The target is the type VI secretion system-associated protein TagF, from Paracoccaceae.

Target sequence: MAGFFGKLPSTGDFVTRGLSPAFRAAWDGWITRHVAGRLGAGPEGGLRVRLRSGGRVAGGVVLPGRDRIGRSFPLSLLLVADGLPGPDGLDPWCEAARAAAAVHPEPDALWQALSDIPVPEGDAAAAAPLLLWTGKASAACDPRDPAEALGRLLGTG

Starting minibinder sequence: MSREERLRRARRLLRLVYRARRLYRRGEVDDEEIREILLRLSGYLDDPVARERFDDFIERRNYVGAINALEGFAAGEMFEEGMGKSLQ

Predicted starting complex, target first:
């Protein structure tokens, strides 16, 4: 249920845990196209996300990431479930996940830590298929054209 | 390119990538052969960030990484289009 994808300081390249190969591939492509070039240092607290994909819901936080050599790519810390709550319900998980990533640079330790965080309960999303937020703002957007929403949330508009 | 054409193109790329991965994993093609296959498949990459990522893997001779980059591009195209449909 909990998983991650991106770059960690302990590894030489991309790493993933706990995500299905199909979801990871799709998420990788979307992050690569829309987020990797825009995230920079990122908002305080990370870029938070909630989306519907393939009849399921994903939610979590996207952080700046670097590998052992210093190459940048976002680190996504995610829950995938049949239902998840909105931002207020997901924020505690996002905070705990972000804290875990700060102290666990190794993939298996990070994955165990994420798996130990209590999973918030919620229904399948009735809201927009893609919701993005930070501590200051939120946006529901068309995933095919997220540039305006990302510009507002990340300050790079 | 229409949304339907993008999806057809993405599905085609994904099928070709799965085949390339299978051949390479089974040892049915060697490093030089997989490199040539992947370079031809890179013609599908119309996004500068995806292209740069793919090229970096090729330069480093990380062909599993290059395959994953192509898969991500194709799956991401289908992911975006699927999410866009559900917004309607």
């Amino acid at each position: 249920m909990a998983g991650f994808f991106g770059k960690l300081p302990s590894t030489g390249d991309f790493v993933t845990r706990g995500l299905s190969p199909a979801f990871r591939a799709a998420w990788d492509g979307w992050i690569t196209r829309h987020v990797a070039g825009r995230l920079g240092a990122g908002p305080e607290g990370g870029l938070r996300v909630r989306l519907r994909s393939g009849g399921r819901v994903a939610g979590g936080v996207v952080l700046p990431g670097r590998d052992r050599i210093g190459r940048s790519f976002p680190l996504s810390l995610l829950l995938v479930a049949d239902g998840l709550p909105g931002p207020d319900g997901l924020d505690p998980w996002c905070e705990a996940a972000r804290a875990a990533a700060a102290v666990h640079p190794e993939p298996d330790a990070l994955w165990q830590a994420l798996s130990d965080i209590p999973v918030p309960e919620g229904d399948a999303a009735a809201a927009a298929p893609l919701l993005l937020w930070t501590g200051k703002a939120s946006a529901a957007c068309d995933p095919r054209d997220p540039a305006e929403a990302l510009g507002r949330l990340l300050g790079t508009g | 390119m229409s949304r339907e054409e993008r999806l057809r193109r993405a599905r085609r790329l994904l099928r070709l990538v799965y085949r390339a991965r299978r051949l390479y994993r089974r040892g049915e093609v060697d490093d030089e052969e997989i490199r040539e296959i992947l370079l031809r498949l890179s013609g599908y990459l119309d996004d500068p960030v995806a292209r740069e990522r793919f090229d970096d893997f090729i330069e480093r001779r990380n062909y599993v990484g290059a395959i994953n980059a192509l898969e991500g591009f194709a799956a991401g195209e289908m992911f975006e289009e699927g999410m866009g449909k559900s917004l309607q």

Every structure and every effect on binding described here comes from computation, not from measurement.

## Candidate 1: Glu77Lys and Glu80Arg

Together, Glu77Lys and Glu80Arg bring a large predicted loss. In the starting design, both glutamates sit on the binder's helix 4 and form salt bridges with target Arg33. Glu80 also rests against target Trp30 and hydrogen-bonds to target His34.

The candidate cannot be placed reliably, so its contacts are unknown. Positive side chains probably repel Arg33, although neither mutation can be blamed individually. The starting design remains the baseline.

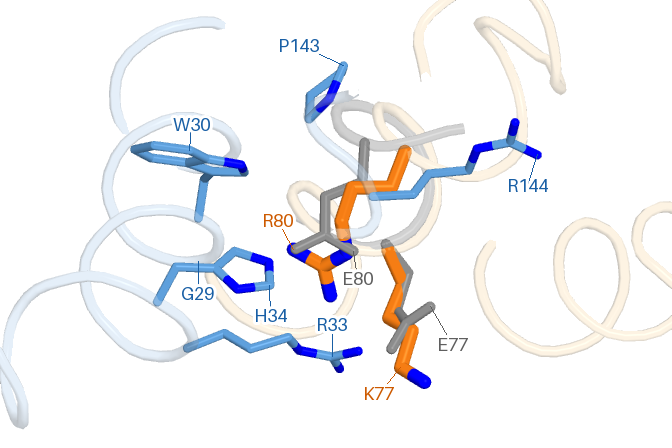
Glu77Lys and Glu80Arg are overlaid on the earlier pose, with old side chains gray, new ones orange, and target residues including Trp30, Arg33 and His34 blue. Here and below, any dashes link polar atoms that lie close in one sampled model; the text goes by what most predictions agree on, which may be fewer bonds.

## Candidate 2: Glu81Leu

With Glu81Leu, the modelled interface deteriorates, and the mutation is dropped. Glu81, on helix 4, only grazes target Arg144, and the leucine version has no dependable binding geometry. Opposite charges attract even without close packing, so the acid may contribute more than its light contact suggests.

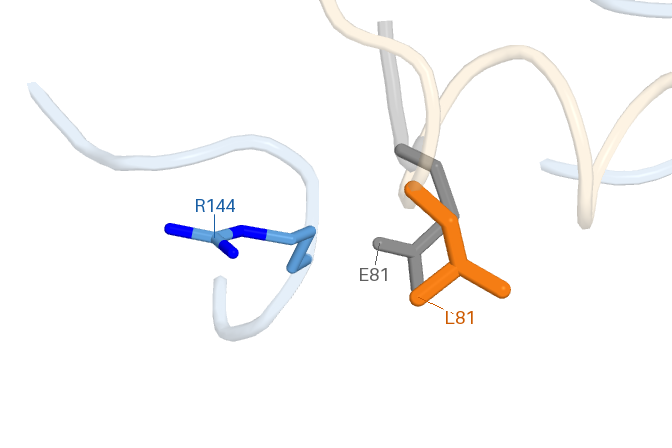
Glu81Leu is shown with target Arg144.

## Candidate 3: Ala75Ile and Met83Tyr

Ala75Ile with Met83Tyr produces a large predicted loss, and neither is kept. On helix 4, Ala75 lies against target Ala25 and Ala26, while Met83 reaches target Leu51, Leu130 and Pro143.

The new pose is too uncertain to read. A branched isoleucine may crowd the alanines, or a rigid tyrosine ring may not fit where flexible methionine does.

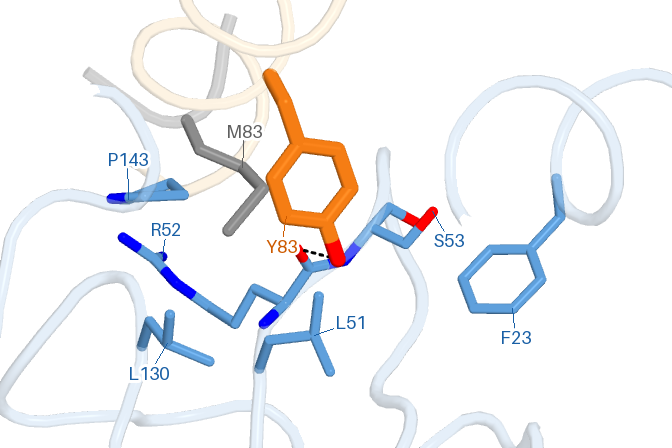
Met83Tyr appears among target residues including Leu51, Leu130 and Pro143.

## Candidate 4: Gly84Ala

Gly84Ala gives a large predicted gain and becomes the baseline. Gly84, on helix 4, scarcely reaches the target loop from Asp142 to Arg144, whereas alanine packs against Pro143 and Arg144. Its methyl group plausibly fills a small gap, and alanine also favors a helix more than glycine does.

Nearby, binder Ser86 gains a backbone hydrogen bond to target Arg52, and binder Leu87 meets target Ala126 and Ala128. Some packing is lost elsewhere, including that of binder Met83 against target Leu130.

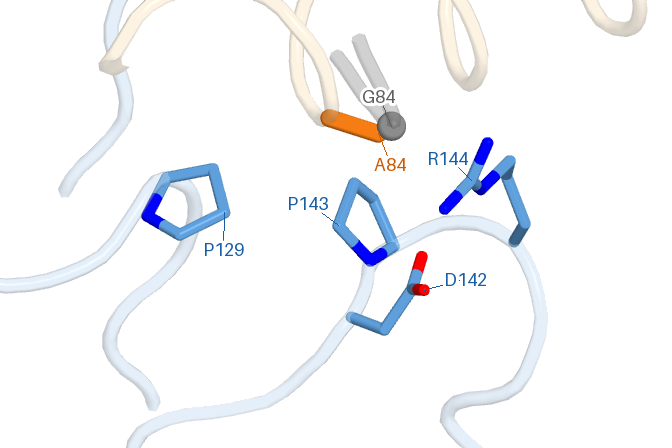
Gly84Ala is shown with target Pro129, Asp142, Pro143 and Arg144.

## Candidate 5: Gly72Ala

Gly72Ala improves the modelled interface and is carried forward. This helix 4 glycine only brushes Ala25 and Gly29 of the target helix, while alanine settles against target Asp28. Added packing and a steadier helix may both help, apparently outweighing the lost contact between binder Leu87 and target Ala126.

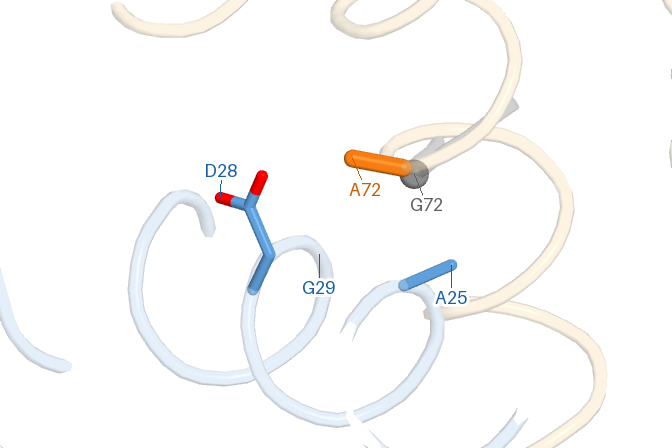
Gly72Ala is drawn beside target Ala25, Asp28 and Gly29.

## Candidate 6: Phe79Leu

Phe79Leu leads to a predicted loss, so phenylalanine stays. From helix 4, its ring contacts a hydrophobic patch made of target Phe23, Ala26, Trp27, Trp30 and Leu51. Leucine retains only Ala26 and Trp27. Although also hydrophobic, it seems too small to span the surface that the flat ring covers.

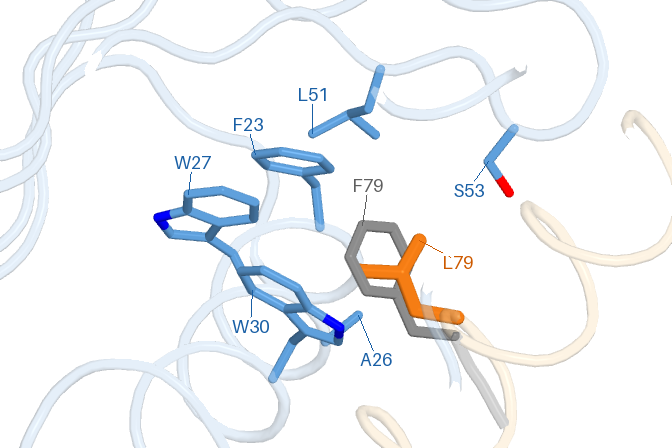
Phe79Leu appears with target Phe23, Ala26, Trp27, Trp30, Leu51 and Ser53.

## Candidate 7: Phe57His

Phe57His leaves the prediction essentially unchanged and is not adopted. On helix 3, Phe57 lies against target loop residues Asp13 and Phe14. Histidine keeps only the Phe14 contact, while binder Asn62 gains a hydrogen bond to Asp13. The polar contact may offset the reduced packing.

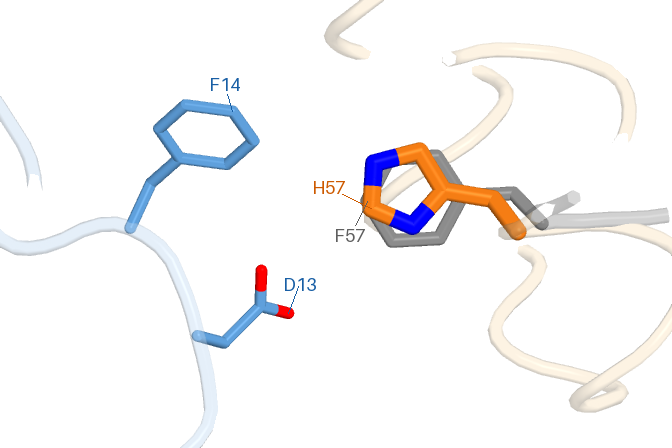
Phe57His is shown with target Asp13 and Phe14.

## Candidate 8: Glu71Asp and Ser86Thr

When Glu71Asp and Ser86Thr are combined, the modelled interface deteriorates, and the baseline stands. Both lie on helix 4. Glu71 rests on target Ala25, which the shorter aspartate hardly reaches. Threonine loses the backbone hydrogen bond that Ser86 makes to target Arg52.

A salt bridge appears between binder Asp46 and target Arg33 but evidently does not compensate. Either mutation, or both, could be responsible.

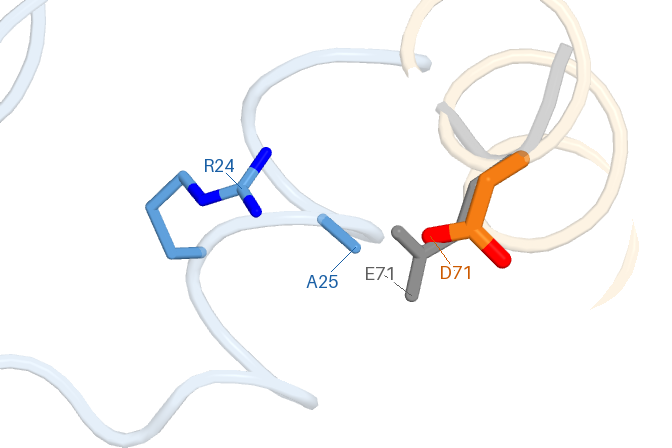
Glu71Asp is drawn with target Arg24 and Ala25.

## Candidate 9: Met1Ser and Gly76Ser

Met1Ser plus Gly76Ser makes no appreciable predicted difference, and neither is retained. The binder's first residue has no lasting target contact in either form. On helix 4, Gly76 only skims the target helix, whereas serine packs against target Gly29 and Trp30 and hydrogen-bonds to target Arg33.

New contacts therefore need not bring a gain. The cost of taking a hydroxyl group out of water may cancel their benefit.

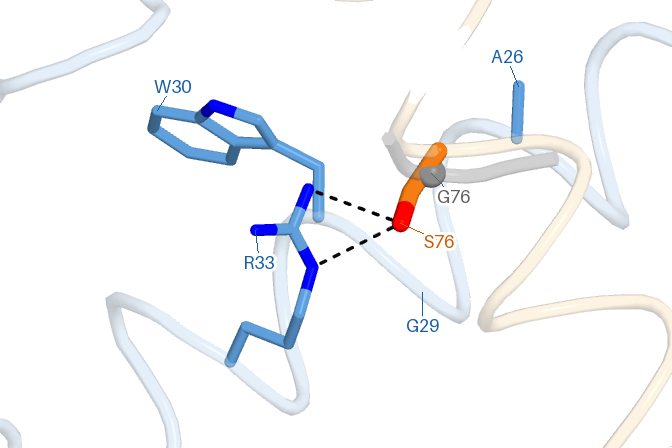
Gly76Ser is shown with target Ala26, Gly29, Trp30 and Arg33.

## Candidate 10: Val49Ile and Glu77Ile

Val49Ile and Glu77Ile yield a predicted gain, and both enter the baseline. On helix 3, Ile49 contacts target Thr32 as valine does, but with an extra carbon. On helix 4, Ile77 gives up the salt bridge to target Arg33 and touches it only lightly.

That bridge is thus dispensable in this pairing. Fuller packing at Thr32 could explain the gain, but the two mutations are not tested separately.

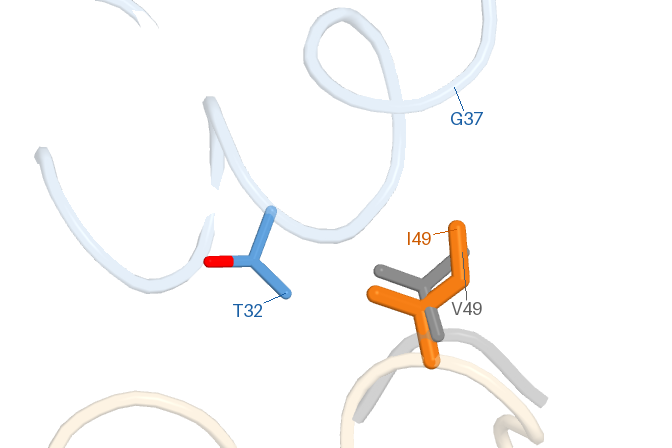
Val49Ile appears with target Thr32 and Gly37.

## Candidate 11: Ile34Val

Ile34Val is neutral in the prediction, and the baseline keeps isoleucine. Neither side chain at this helix 2 position makes a sustained target contact, which probably explains why trimming a carbon matters so little.

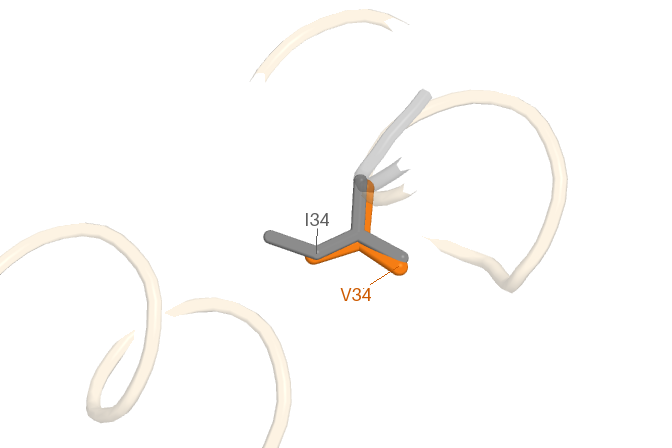
Ile34Val is shown with no target residue near enough to draw.

## Candidate 12: Lys85Arg

After Lys85Arg, the modelled interface is much the same, so lysine stays. The position lies on helix 4, next to Ala84, yet neither lysine nor arginine engages the target steadily. The exchange also preserves the positive charge.

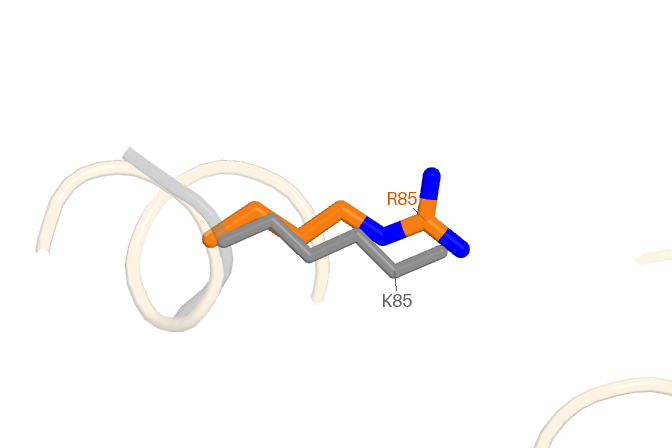
Lys85Arg appears without any target residue in drawing range.

## Candidate 13: Asp56Ile and Phe79Ile

Asp56Ile and Phe79Ile cause a large predicted loss and are discarded. On helix 3, Asp56 has a marginal contact with target Arg71 that isoleucine lacks. At binder position 79, isoleucine holds only target Ala26, abandoning target Phe23, Trp27, Trp30, Leu51 and Ser53. Among other shifts, binder Arg60 loses its salt bridge to target Asp13, and binder Ala84 leaves target Pro143.

Given Phe79Leu, removal of the ring is a likely contributor, although Asp56Ile may add to the damage.

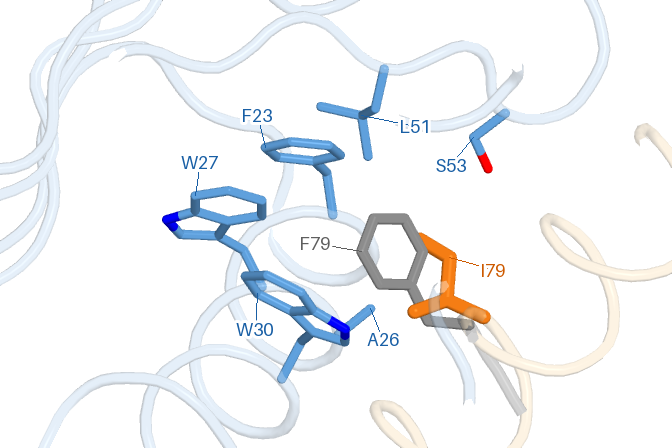
Phe79Ile is drawn with target Phe23, Ala26, Trp27, Trp30, Leu51 and Ser53.

## Candidate 14: Leu87Val

Leu87Val has little predicted effect and is not carried forward. In the binder's terminal loop, both side chains lie against target Ala128 and Pro129, so the smaller one appears sufficient. A salt bridge also forms between binder Asp56 and target Arg71, without a net gain.

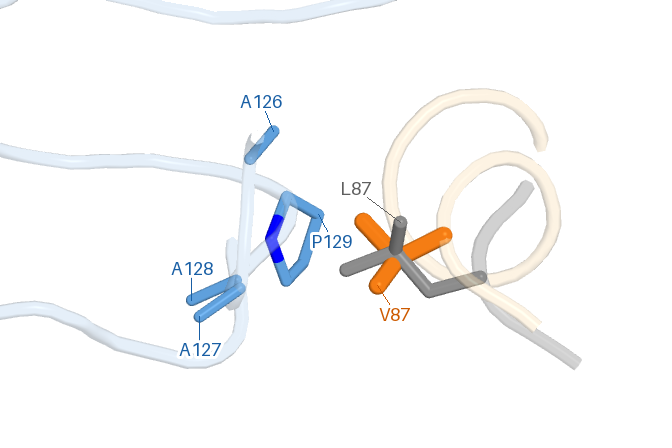
Leu87Val is shown with target Ala126, Ala127, Ala128 and Pro129.

## Candidate 15: Met78Ile and Glu81Asp

With Met78Ile and Glu81Asp, the modelled interface improves, and both helix 4 mutations join the baseline. Position 78 has no persistent target contact before or after. Asp81 keeps the salt bridge that Glu81 by now makes with target Arg144, and binder Ile77 gains packing against target Arg33.

These modest changes do not clearly explain the gain or assign it to either mutation. Set beside Glu81Leu, the result suggests that position 81 suits a negative charge.

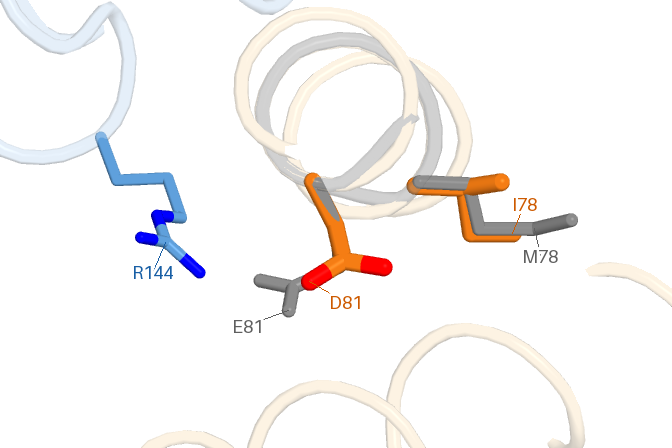
Met78Ile and Glu81Asp appear with target Arg144.

## Candidate 16: Leu23Ala and Gly76Ser

Leu23Ala with Gly76Ser leaves the prediction about level, and the baseline is unchanged. Position 23, on helix 1, has no stable target contact with either side chain. Ser76 again replaces glycine's faint contacts with packing against target Gly29 and Trp30 and a hydrogen bond to target Arg33.

Binder Asp47 and Phe73 now also meet Arg33, while binder Ile77 loses it. Contacts around this arginine seem to be rearranged with no overall benefit.

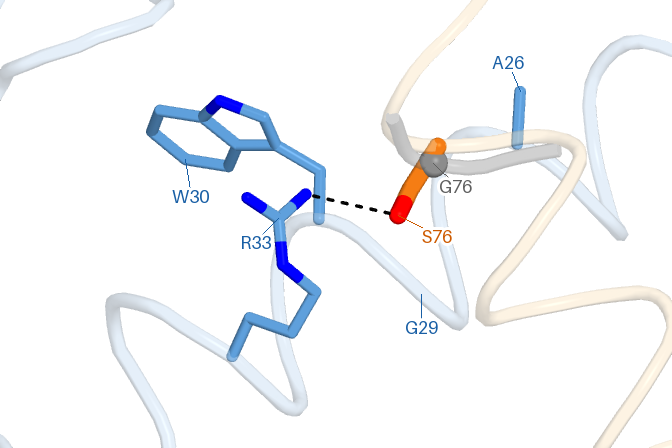
Gly76Ser is drawn beside target Ala26, Gly29, Trp30 and Arg33.

## The resulting design and what TagF favors

The best design is candidate 15, a large predicted gain over the start. It carries Val49Ile, Gly72Ala, Glu77Ile, Met78Ile, Glu81Asp and Gly84Ala.

Final sequence: MSREERLRRARRLLRLVYRARRLYRRGEVDDEEIREILLRLSGYLDDPIARERFDDFIERRNYVGAINALEAFAAGIIFEDGMAKSLQ

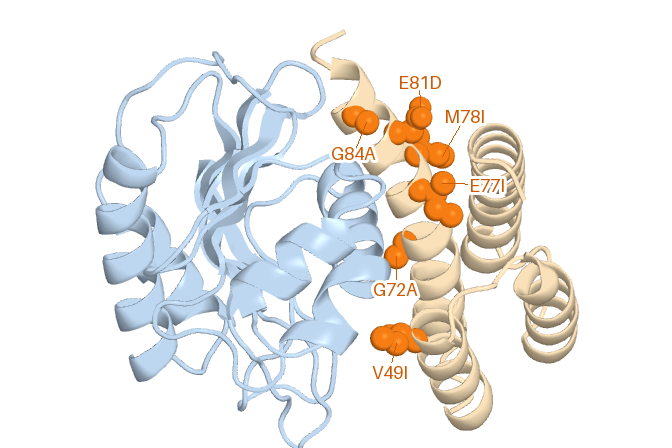
The final complex shows the target in pale blue and the binder in pale orange, with side chains that differ from the start as orange spheres.

The predictions favor an interface carried mainly by the binder's helix 4. Position 79 prefers phenylalanine to leucine, apparently because the ring spans the patch around target Phe23, Trp27, Trp30 and Leu51. Alanine is favored over glycine at position 72, against target Asp28, and especially at 84, against target Pro143 and Arg144. Small Ala75 and flexible Met83 complete this packing, and replacing both with bulkier residues is unfavorable.

Near target Arg33 and Arg144, the favored designs keep acids at binder positions 80 and 81, while position 77 can be hydrophobic. Helix 3 adds support, with Ile49 against target Thr32, Arg53 paired with target Asp28, and a ring at position 57 against target Phe14. At the binder's tail, either leucine or valine serves at position 87.

The predictions argue against positive charges at both 77 and 80, leucine at 81, an aliphatic replacement for Phe79, and the pairing of Glu71Asp with Ser86Thr. They offer little reward for serine at 76, or for lone conservative mutations at positions that do not touch the target.